Designing a nanobody against methionine sulfoxide reductase MsrA

The target is the bacterial peptide methionine sulfoxide reductase MsrA: MWKVCGSSSIKYKSKSFFRLLSLILLWATAFCPQAQSGQANVAYFAGGCFWCTEAVFQQAPGVTSVVSGYMQKAETVQVTFDPAKTSYDKLLNLFWRAHDPTEVDAQGPDTGKQYRSAVFFVDEQQHVAAEKSKAQAQKSYSKPIATEITRAGSFRPAPENHQNFCRKNPNNPYVRQIIEPKLKKLGLKKP

The starting nanobody, numbered sequentially along its chain, is: EVKLVESGGGLVQPGGSLRLSCAASGSTKILFQMGWYRQTPGKQRDLVADIKIRGYTNYGDSVKGRFTISRDNTKNTVYLQMNSLKPEDTAVYYCYGRRGRGPRYWGQGTQVTVSS

A model of the two together, with the target as the first chain:
Amino acid sequence: MWKVCGSSSIKYKSKSFFRLLSLILLWATAFCPQAQSGQANVAYFAGGCFWCTEAVFQQAPGVTSVVSGYMQKAETVQVTFDPAKTSYDKLLNLFWRAHDPTEVDAQGPDTGKQYRSAVFFVDEQQHVAAEKSKAQAQKSYSKPIATEITRAGSFRPAPENHQNFCRKNPNNPYVRQIIEPKLKKLGLKKP
Amino acid sequence: EVKLVESGGGLVQPGGSLRLSCAASGSTKILFQMGWYRQTPGKQRDLVADIKIRGYTNYGDSVKGRFTISRDNTKNTVYLQMNSLKPEDTAVYYCYGRRGRGPRYWGQGTQVTVSS
């Protein structure tokens, strides 16, 4: 049998250890920078007609982009924000004030599952924040908050004629009769 | 309060076309759903087509592909383009409107007759 115990094993371990250490360091550095840049800045909210939700979030401090579209058949806005100027928690606080979260499969005059209240989280940090924010918001409502909190799926942007709808359509009766009163109640400007 | 006024009905040959219009007046409040039902003598009103303010449409099976509903939200007006008309499309066509989850408002109806 071999006299491979001790001396030979130590030299193999030393050489293998340095090579494994180098590979681990390369993996660590390549892994960190790209994983952080893409998702920290995006939130998904469904609060009824996305013409309304778009108009509200376009006026939120620190929001850099709002895209109207669909997630899981709900009318949803994709909100991109600057974390130096706002936070997911501040966007959640605006979300609760911007609609009636106690309505089921409806928002005001709009009925159907596409108009349901929902928060679609992109990571566990957003999931925890949304649940905590919902529990706090419930204190302002005697009826149960019906808002769905679930993991984000595929977001599908709506056609261009739905984007910036209030700005493009200031004389539309929905804008004048539904959206403008909501913006005024929130202390926001006409679109 | 809300008054719905239809126009564009009449007599047409089989295979012909008509365009119905319905304008809402009497209130400035928007109608979230507008559309058309039709009724033949002795039968209940059947859905022809409806359109929501957001553009979502629904059609009765017998008119799919032949009829097109549209609306002008700034005029509170709904249109029905009826192509490839058949004798079985002969009916009184009623405009209707709905303000969210409340009751439906009905027009007086307009006669459409498809006959040689």

Every structure and every effect on binding described here comes from computation, not from measurement.

The first trial makes the substitution Gly100Tyr in the nanobody's CDR3. The starting design, which serves as the parent, cannot be placed reliably on MsrA, so Gly100 has no known partners. Computed binding goes down. The variant's position is just as uncertain, leaving no contacts to explain the decline, and glycine stays.

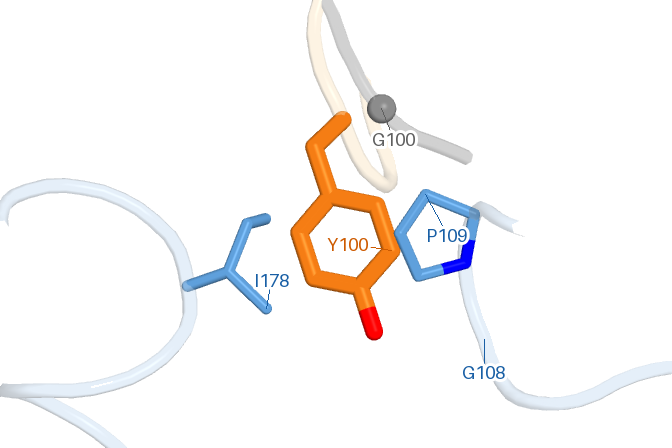
Gly100Tyr near target Gly108, Pro109 and Ile178, with the old binder laid onto the new pose, the old residue in gray, the new in orange and the target's residues in blue. In every panel, a dashed line is a polar contact in that particular model; the text goes by what most predictions agree on, which may be fewer bonds.

Tyr56Ser changes a CDR2 residue whose contacts are likewise unknown. The substitution is predicted to be neutral and is not kept. With neither design convincingly docked, this says little about what the tyrosine could do in a settled interface.

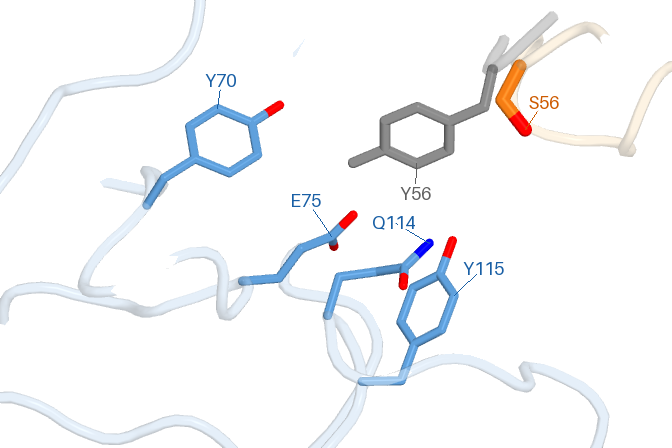
Tyr56Ser with target Tyr70, Glu75, Gln114 and Tyr115.

Phe32Ile replaces an aromatic residue in CDR1, again with no established partners. The predicted effect is positive, and the variant becomes the parent. A credible complex now emerges, in which Ile32 rests against the target's loop residue Pro109 and helix residue Tyr174. A compact, branched hydrophobic group probably fits these two rings better than phenylalanine does.

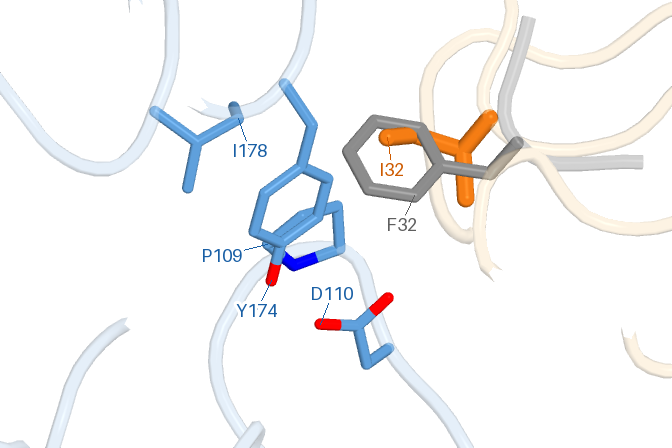
Phe32Ile with target Pro109, Asp110, Tyr174 and Ile178.

In CDR2, Ile53 also leans on target Tyr174, and the next trial changes it with Ile53Leu. The variant scores below the parent and is dropped. Its placement on MsrA is no longer dependable. Leucine is the same size as isoleucine but branches farther from the backbone, so shape is the likely issue.

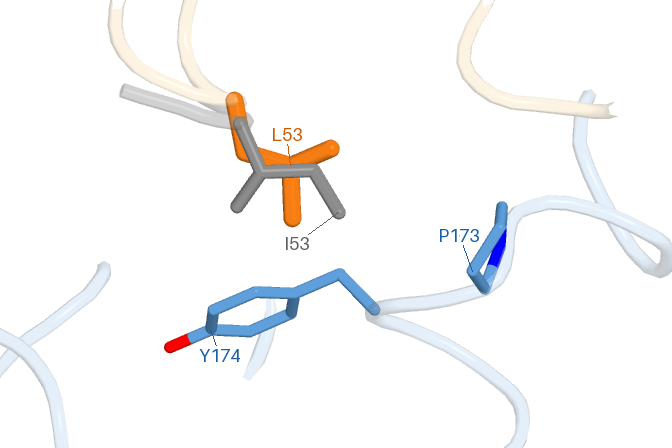
Ile53Leu with target Pro173 and Tyr174.

Lys52Ser shortens a CDR2 side chain that hydrogen-bonds to the backbone of target Thr111. Computed binding goes up, and Ser52 joins Ile32 in the parent. The serine makes no lasting contact with MsrA, and nanobody Asn73 loses its contact with target Pro173, so the contacts do not explain the gain. Perhaps confining a long, charged lysine costs more than its hydrogen bond repays.

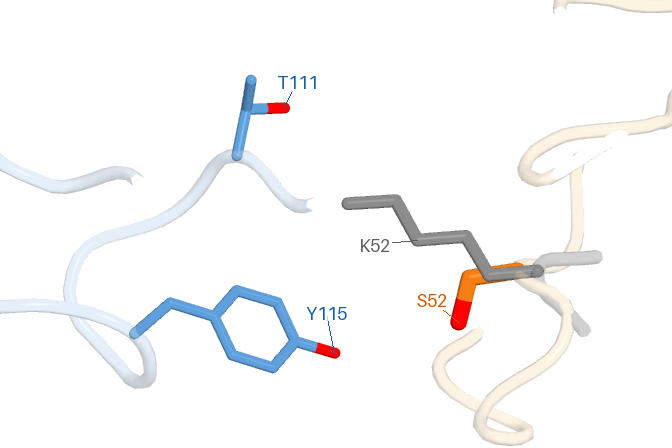
Lys52Ser with target Thr111 and Tyr115.

Ile32Phe + Asn58Lys restores the original ring at the position facing target Pro109 and Tyr174, and alters a CDR2 residue with no consistent partner. The pair is predicted to be deleterious and is set aside. Phe32 keeps both contacts and reaches target Ile178, while nanobody Ile30 loses its hold on that same residue. Lys58 finds no regular partner. Crowding by the ring would agree with the earlier preference for isoleucine, but the lysine may contribute too.

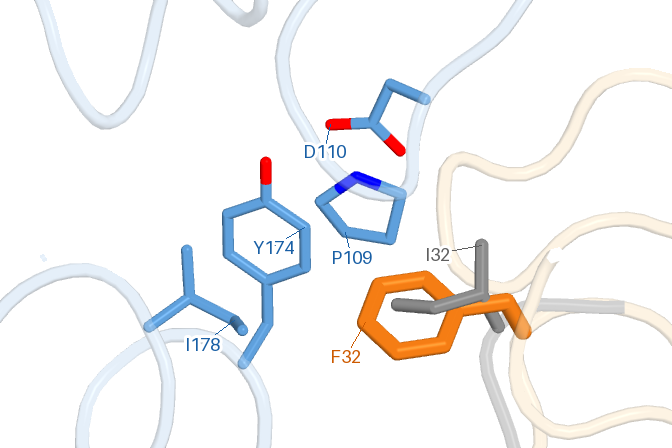
Ile32Phe with target Pro109, Asp110, Tyr174 and Ile178.

Ile32Glu + Ile53Leu changes both isoleucines that meet target Tyr174, the first of which also touches Pro109. Computed binding falls sharply, and the parent stands. The model cannot settle on a complex. Leu53 has already been unfavorable alone, and a carboxylate at position 32 would plausibly be costly to bury against two rings, though their shares cannot be separated.

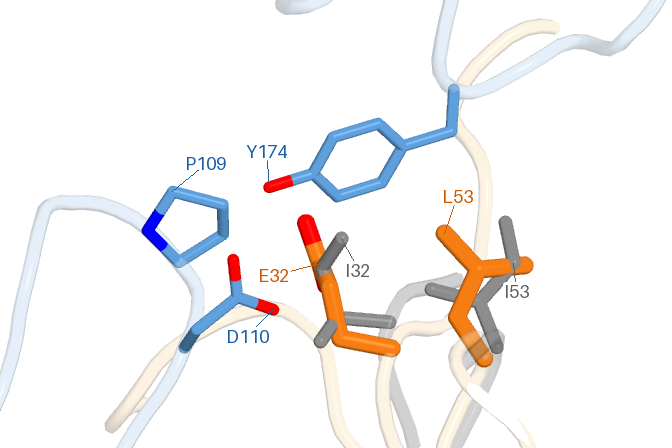
Ile32Glu + Ile53Leu with target Pro109, Asp110 and Tyr174.

The next trial is Tyr56Leu + Gly100Arg. In the present parent, Tyr56 hydrogen-bonds to Glu75, on a target strand, and lies against the target's loop residues Gln114 and Tyr115. Gly100 only grazes target Pro109. The predicted effect is strongly negative, so neither change is retained. No reliable docking remains. Leucine cannot supply the hydrogen bond, and arginine adds bulk and charge to CDR3, so either could be responsible.

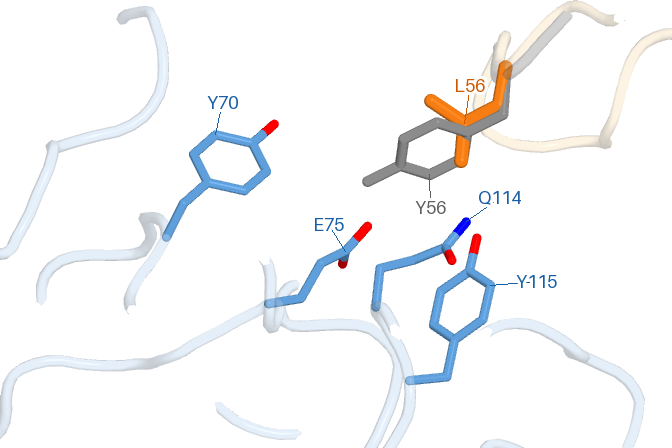
Tyr56Leu, laid onto the parent's pose, with target Tyr70, Glu75, Gln114 and Tyr115.

Ile32Glu + Tyr56Val alters the residue touching target Pro109 and Tyr174 together with the one touching Glu75, Gln114 and Tyr115. This variant scores far below the parent and is discarded. It has no well-defined position on the target. Putting charge into a hydrophobic contact and removing the tyrosine's ring and hydroxyl are both plausible causes.

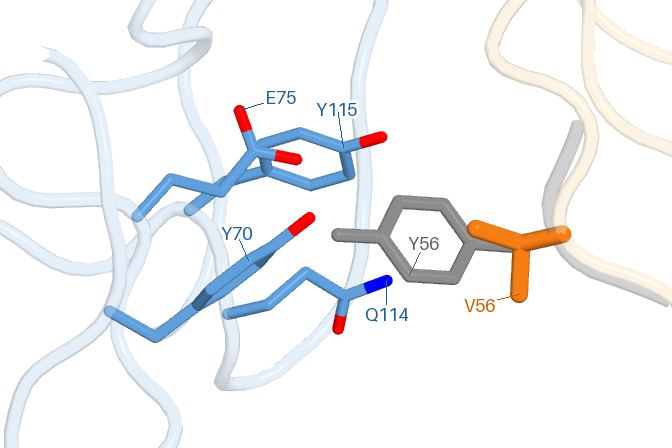
Tyr56Val, laid onto the parent's pose, with target Tyr70, Glu75, Gln114 and Tyr115.

Arg54Leu acts on a CDR2 residue that lies against target Cys49 and Trp51 and forms a salt bridge with Glu75. Computed binding drops steeply, and arginine stays. The variant cannot be docked with confidence. Arginine seems to do two jobs here, offering a long chain for packing and a charged tip for the glutamate, whereas leucine is shorter and uncharged.

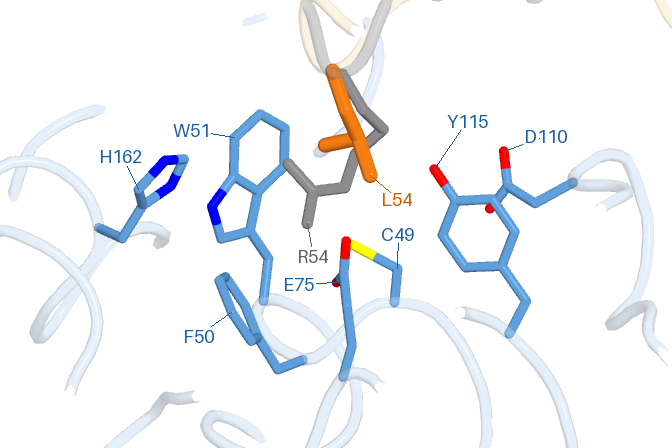
Arg54Leu, laid onto the parent's pose, with target Cys49, Trp51, Glu75, Asp110 and Tyr115.

Lys29Glu + Arg98Tyr replaces a CDR1 lysine that brushes target Gln177 and a CDR3 arginine with no persistent contact. The combination is predicted to be strongly deleterious and is not adopted. The binding arrangement becomes uncertain, which such slight contacts do not explain. The loss of positive charge or a change in loop shape might matter.

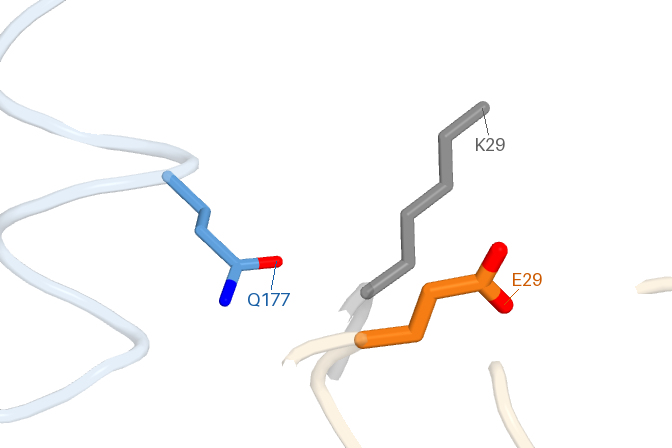
Lys29Glu with target Gln177.

Arg99Tyr changes a CDR3 residue in only glancing contact with target Pro109. The variant scores level with the parent, which is kept. Tyr99 makes the same marginal contact, and nanobody Ile30 loses touch with target Ile178. Position 99 apparently lies too far toward the edge for this exchange to matter much.

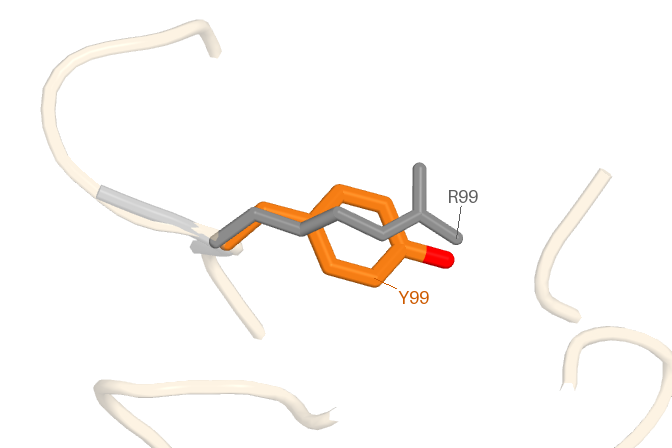
Arg99Tyr, with no target residue close enough to be drawn.

Ile32Gln places a polar, uncharged side chain where isoleucine meets target Pro109 and Tyr174. The predicted effect is negative, and isoleucine is retained. Gln32 still reaches Pro109 but no longer Tyr174. This suggests that the site favors a nonpolar group shaped to engage both rings.

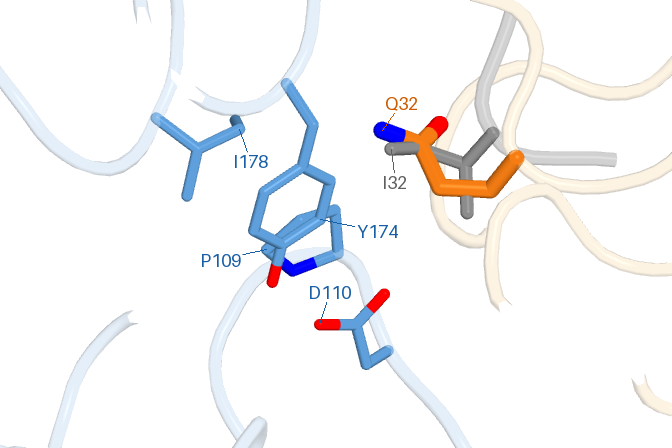
Ile32Gln with target Pro109, Asp110, Tyr174 and Ile178.

Tyr56Glu exchanges the ring that contacts target Gln114 and Tyr115, and the hydroxyl that bonds to Glu75, for an acidic side chain. Computed binding goes down markedly, and the parent is unchanged. Glu56 forms a hydrogen bond with target Tyr115 but sits close to the like charge of Glu75. Repulsion and lost aromatic packing probably outweigh the new bond. Serine's earlier neutrality here was seen in a parent with no defined interface to lose.

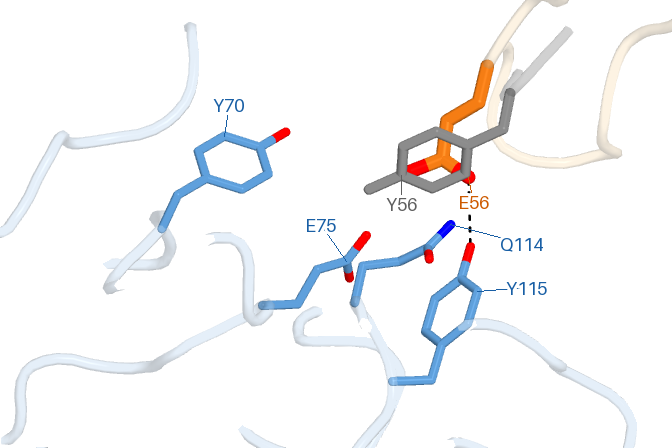
Tyr56Glu with target Tyr70, Glu75, Gln114 and Tyr115.

Arg54Leu + Gly100Trp removes the arginine that engages target Cys49, Trp51 and Glu75, and enlarges the glycine that skims Pro109. The pair scores well below the parent, a large loss, and is left behind. No trustworthy complex is predicted. Arg54Leu alone already causes a large decline, so little can be concluded about the tryptophan.

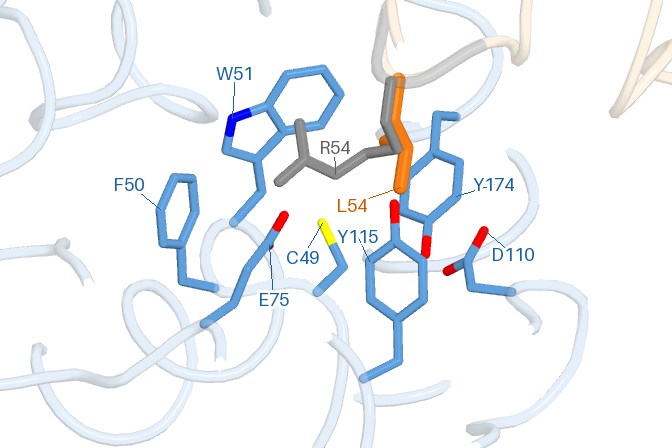
Arg54Leu with target Cys49, Trp51, Glu75, Asp110, Tyr115 and Tyr174.

Gly100Arg is now tried alone, at the CDR3 position in faint contact with target Pro109. It is predicted to be highly deleterious, and glycine remains. The nanobody again lacks a dependable placement. Since tyrosine also lowered computed binding, this position may have little room or may need a backbone conformation that favors glycine. The result also means that the decline with Tyr56Leu + Gly100Arg cannot be assigned to the leucine.

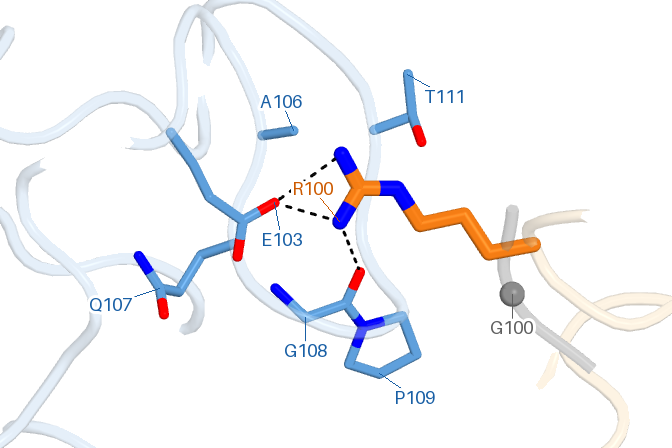
Gly100Arg with target Glu103, Ala106, Gln107, Gly108, Pro109 and Thr111.

Ile53Val + Arg99Tyr trims the isoleucine resting on target Tyr174 and replaces the arginine at the fringe of Pro109. The predicted effect is positive, and both substitutions are carried forward. Val53 keeps the contact with Tyr174, Tyr99 remains marginal, and nanobody Ile30 again loses target Ile178. Because Arg99Tyr alone was neutral in this parent, valine is the likely source of the gain. It branches next to the backbone, like isoleucine and unlike leucine, and its smaller size may allow a closer fit.

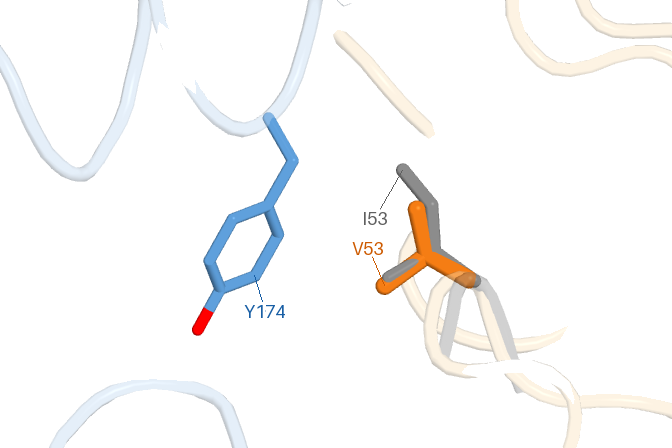
Ile53Val with target Tyr174.

The best design overall carries Phe32Ile + Lys52Ser + Ile53Val + Arg99Tyr. It scores far above the starting nanobody, and its interface is predicted with moderate confidence. Its sequence is: EVKLVESGGGLVQPGGSLRLSCAASGSTKILIQMGWYRQTPGKQRDLVADISVRGYTNYGDSVKGRFTISRDNTKNTVYLQMNSLKPEDTAVYYCYGRYGRGPRYWGQGTQVTVSS

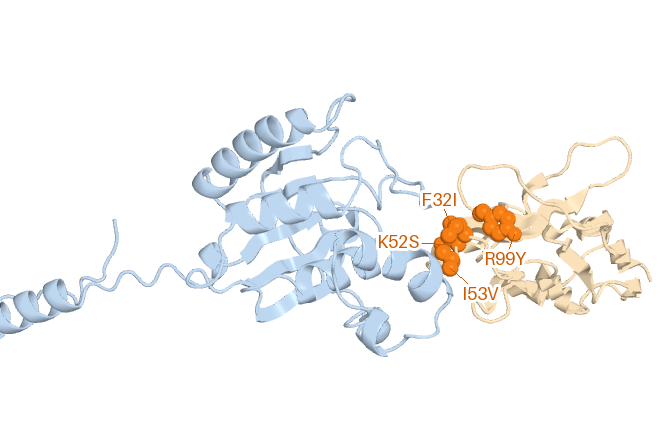
The whole final complex, with the target in pale blue, the binder in pale orange and the side chains that differ from the start as orange spheres.

For this surface of MsrA, the predictions favor compact, beta-branched hydrophobic residues around target Tyr174: isoleucine at nanobody position 32, where it also meets Pro109, and valine at position 53. Around target Glu75 they favor Arg54, which supplies a salt bridge while lying against Cys49 and Trp51, and Tyr56, which supplies a hydrogen bond while covering Gln114 and Tyr115. Serine is preferred to lysine at nanobody position 52, and glycine to the larger residues tried at 100, while 99 accepts arginine or tyrosine.

Other modelled contacts were not tested by substitution. Nanobody Thr28 and Ile30 make backbone hydrogen bonds to target Gln177, and Ile30 also lies against Pro173 and Gln177. Nanobody Arg101 forms a salt bridge with target Glu103 and rests on Thr111.

In the binder, the predictions argue against polar or bulky aromatic side chains at position 32, leucine at 53, loss of the arginine at 54, an acidic residue at 56 and large side chains at 100.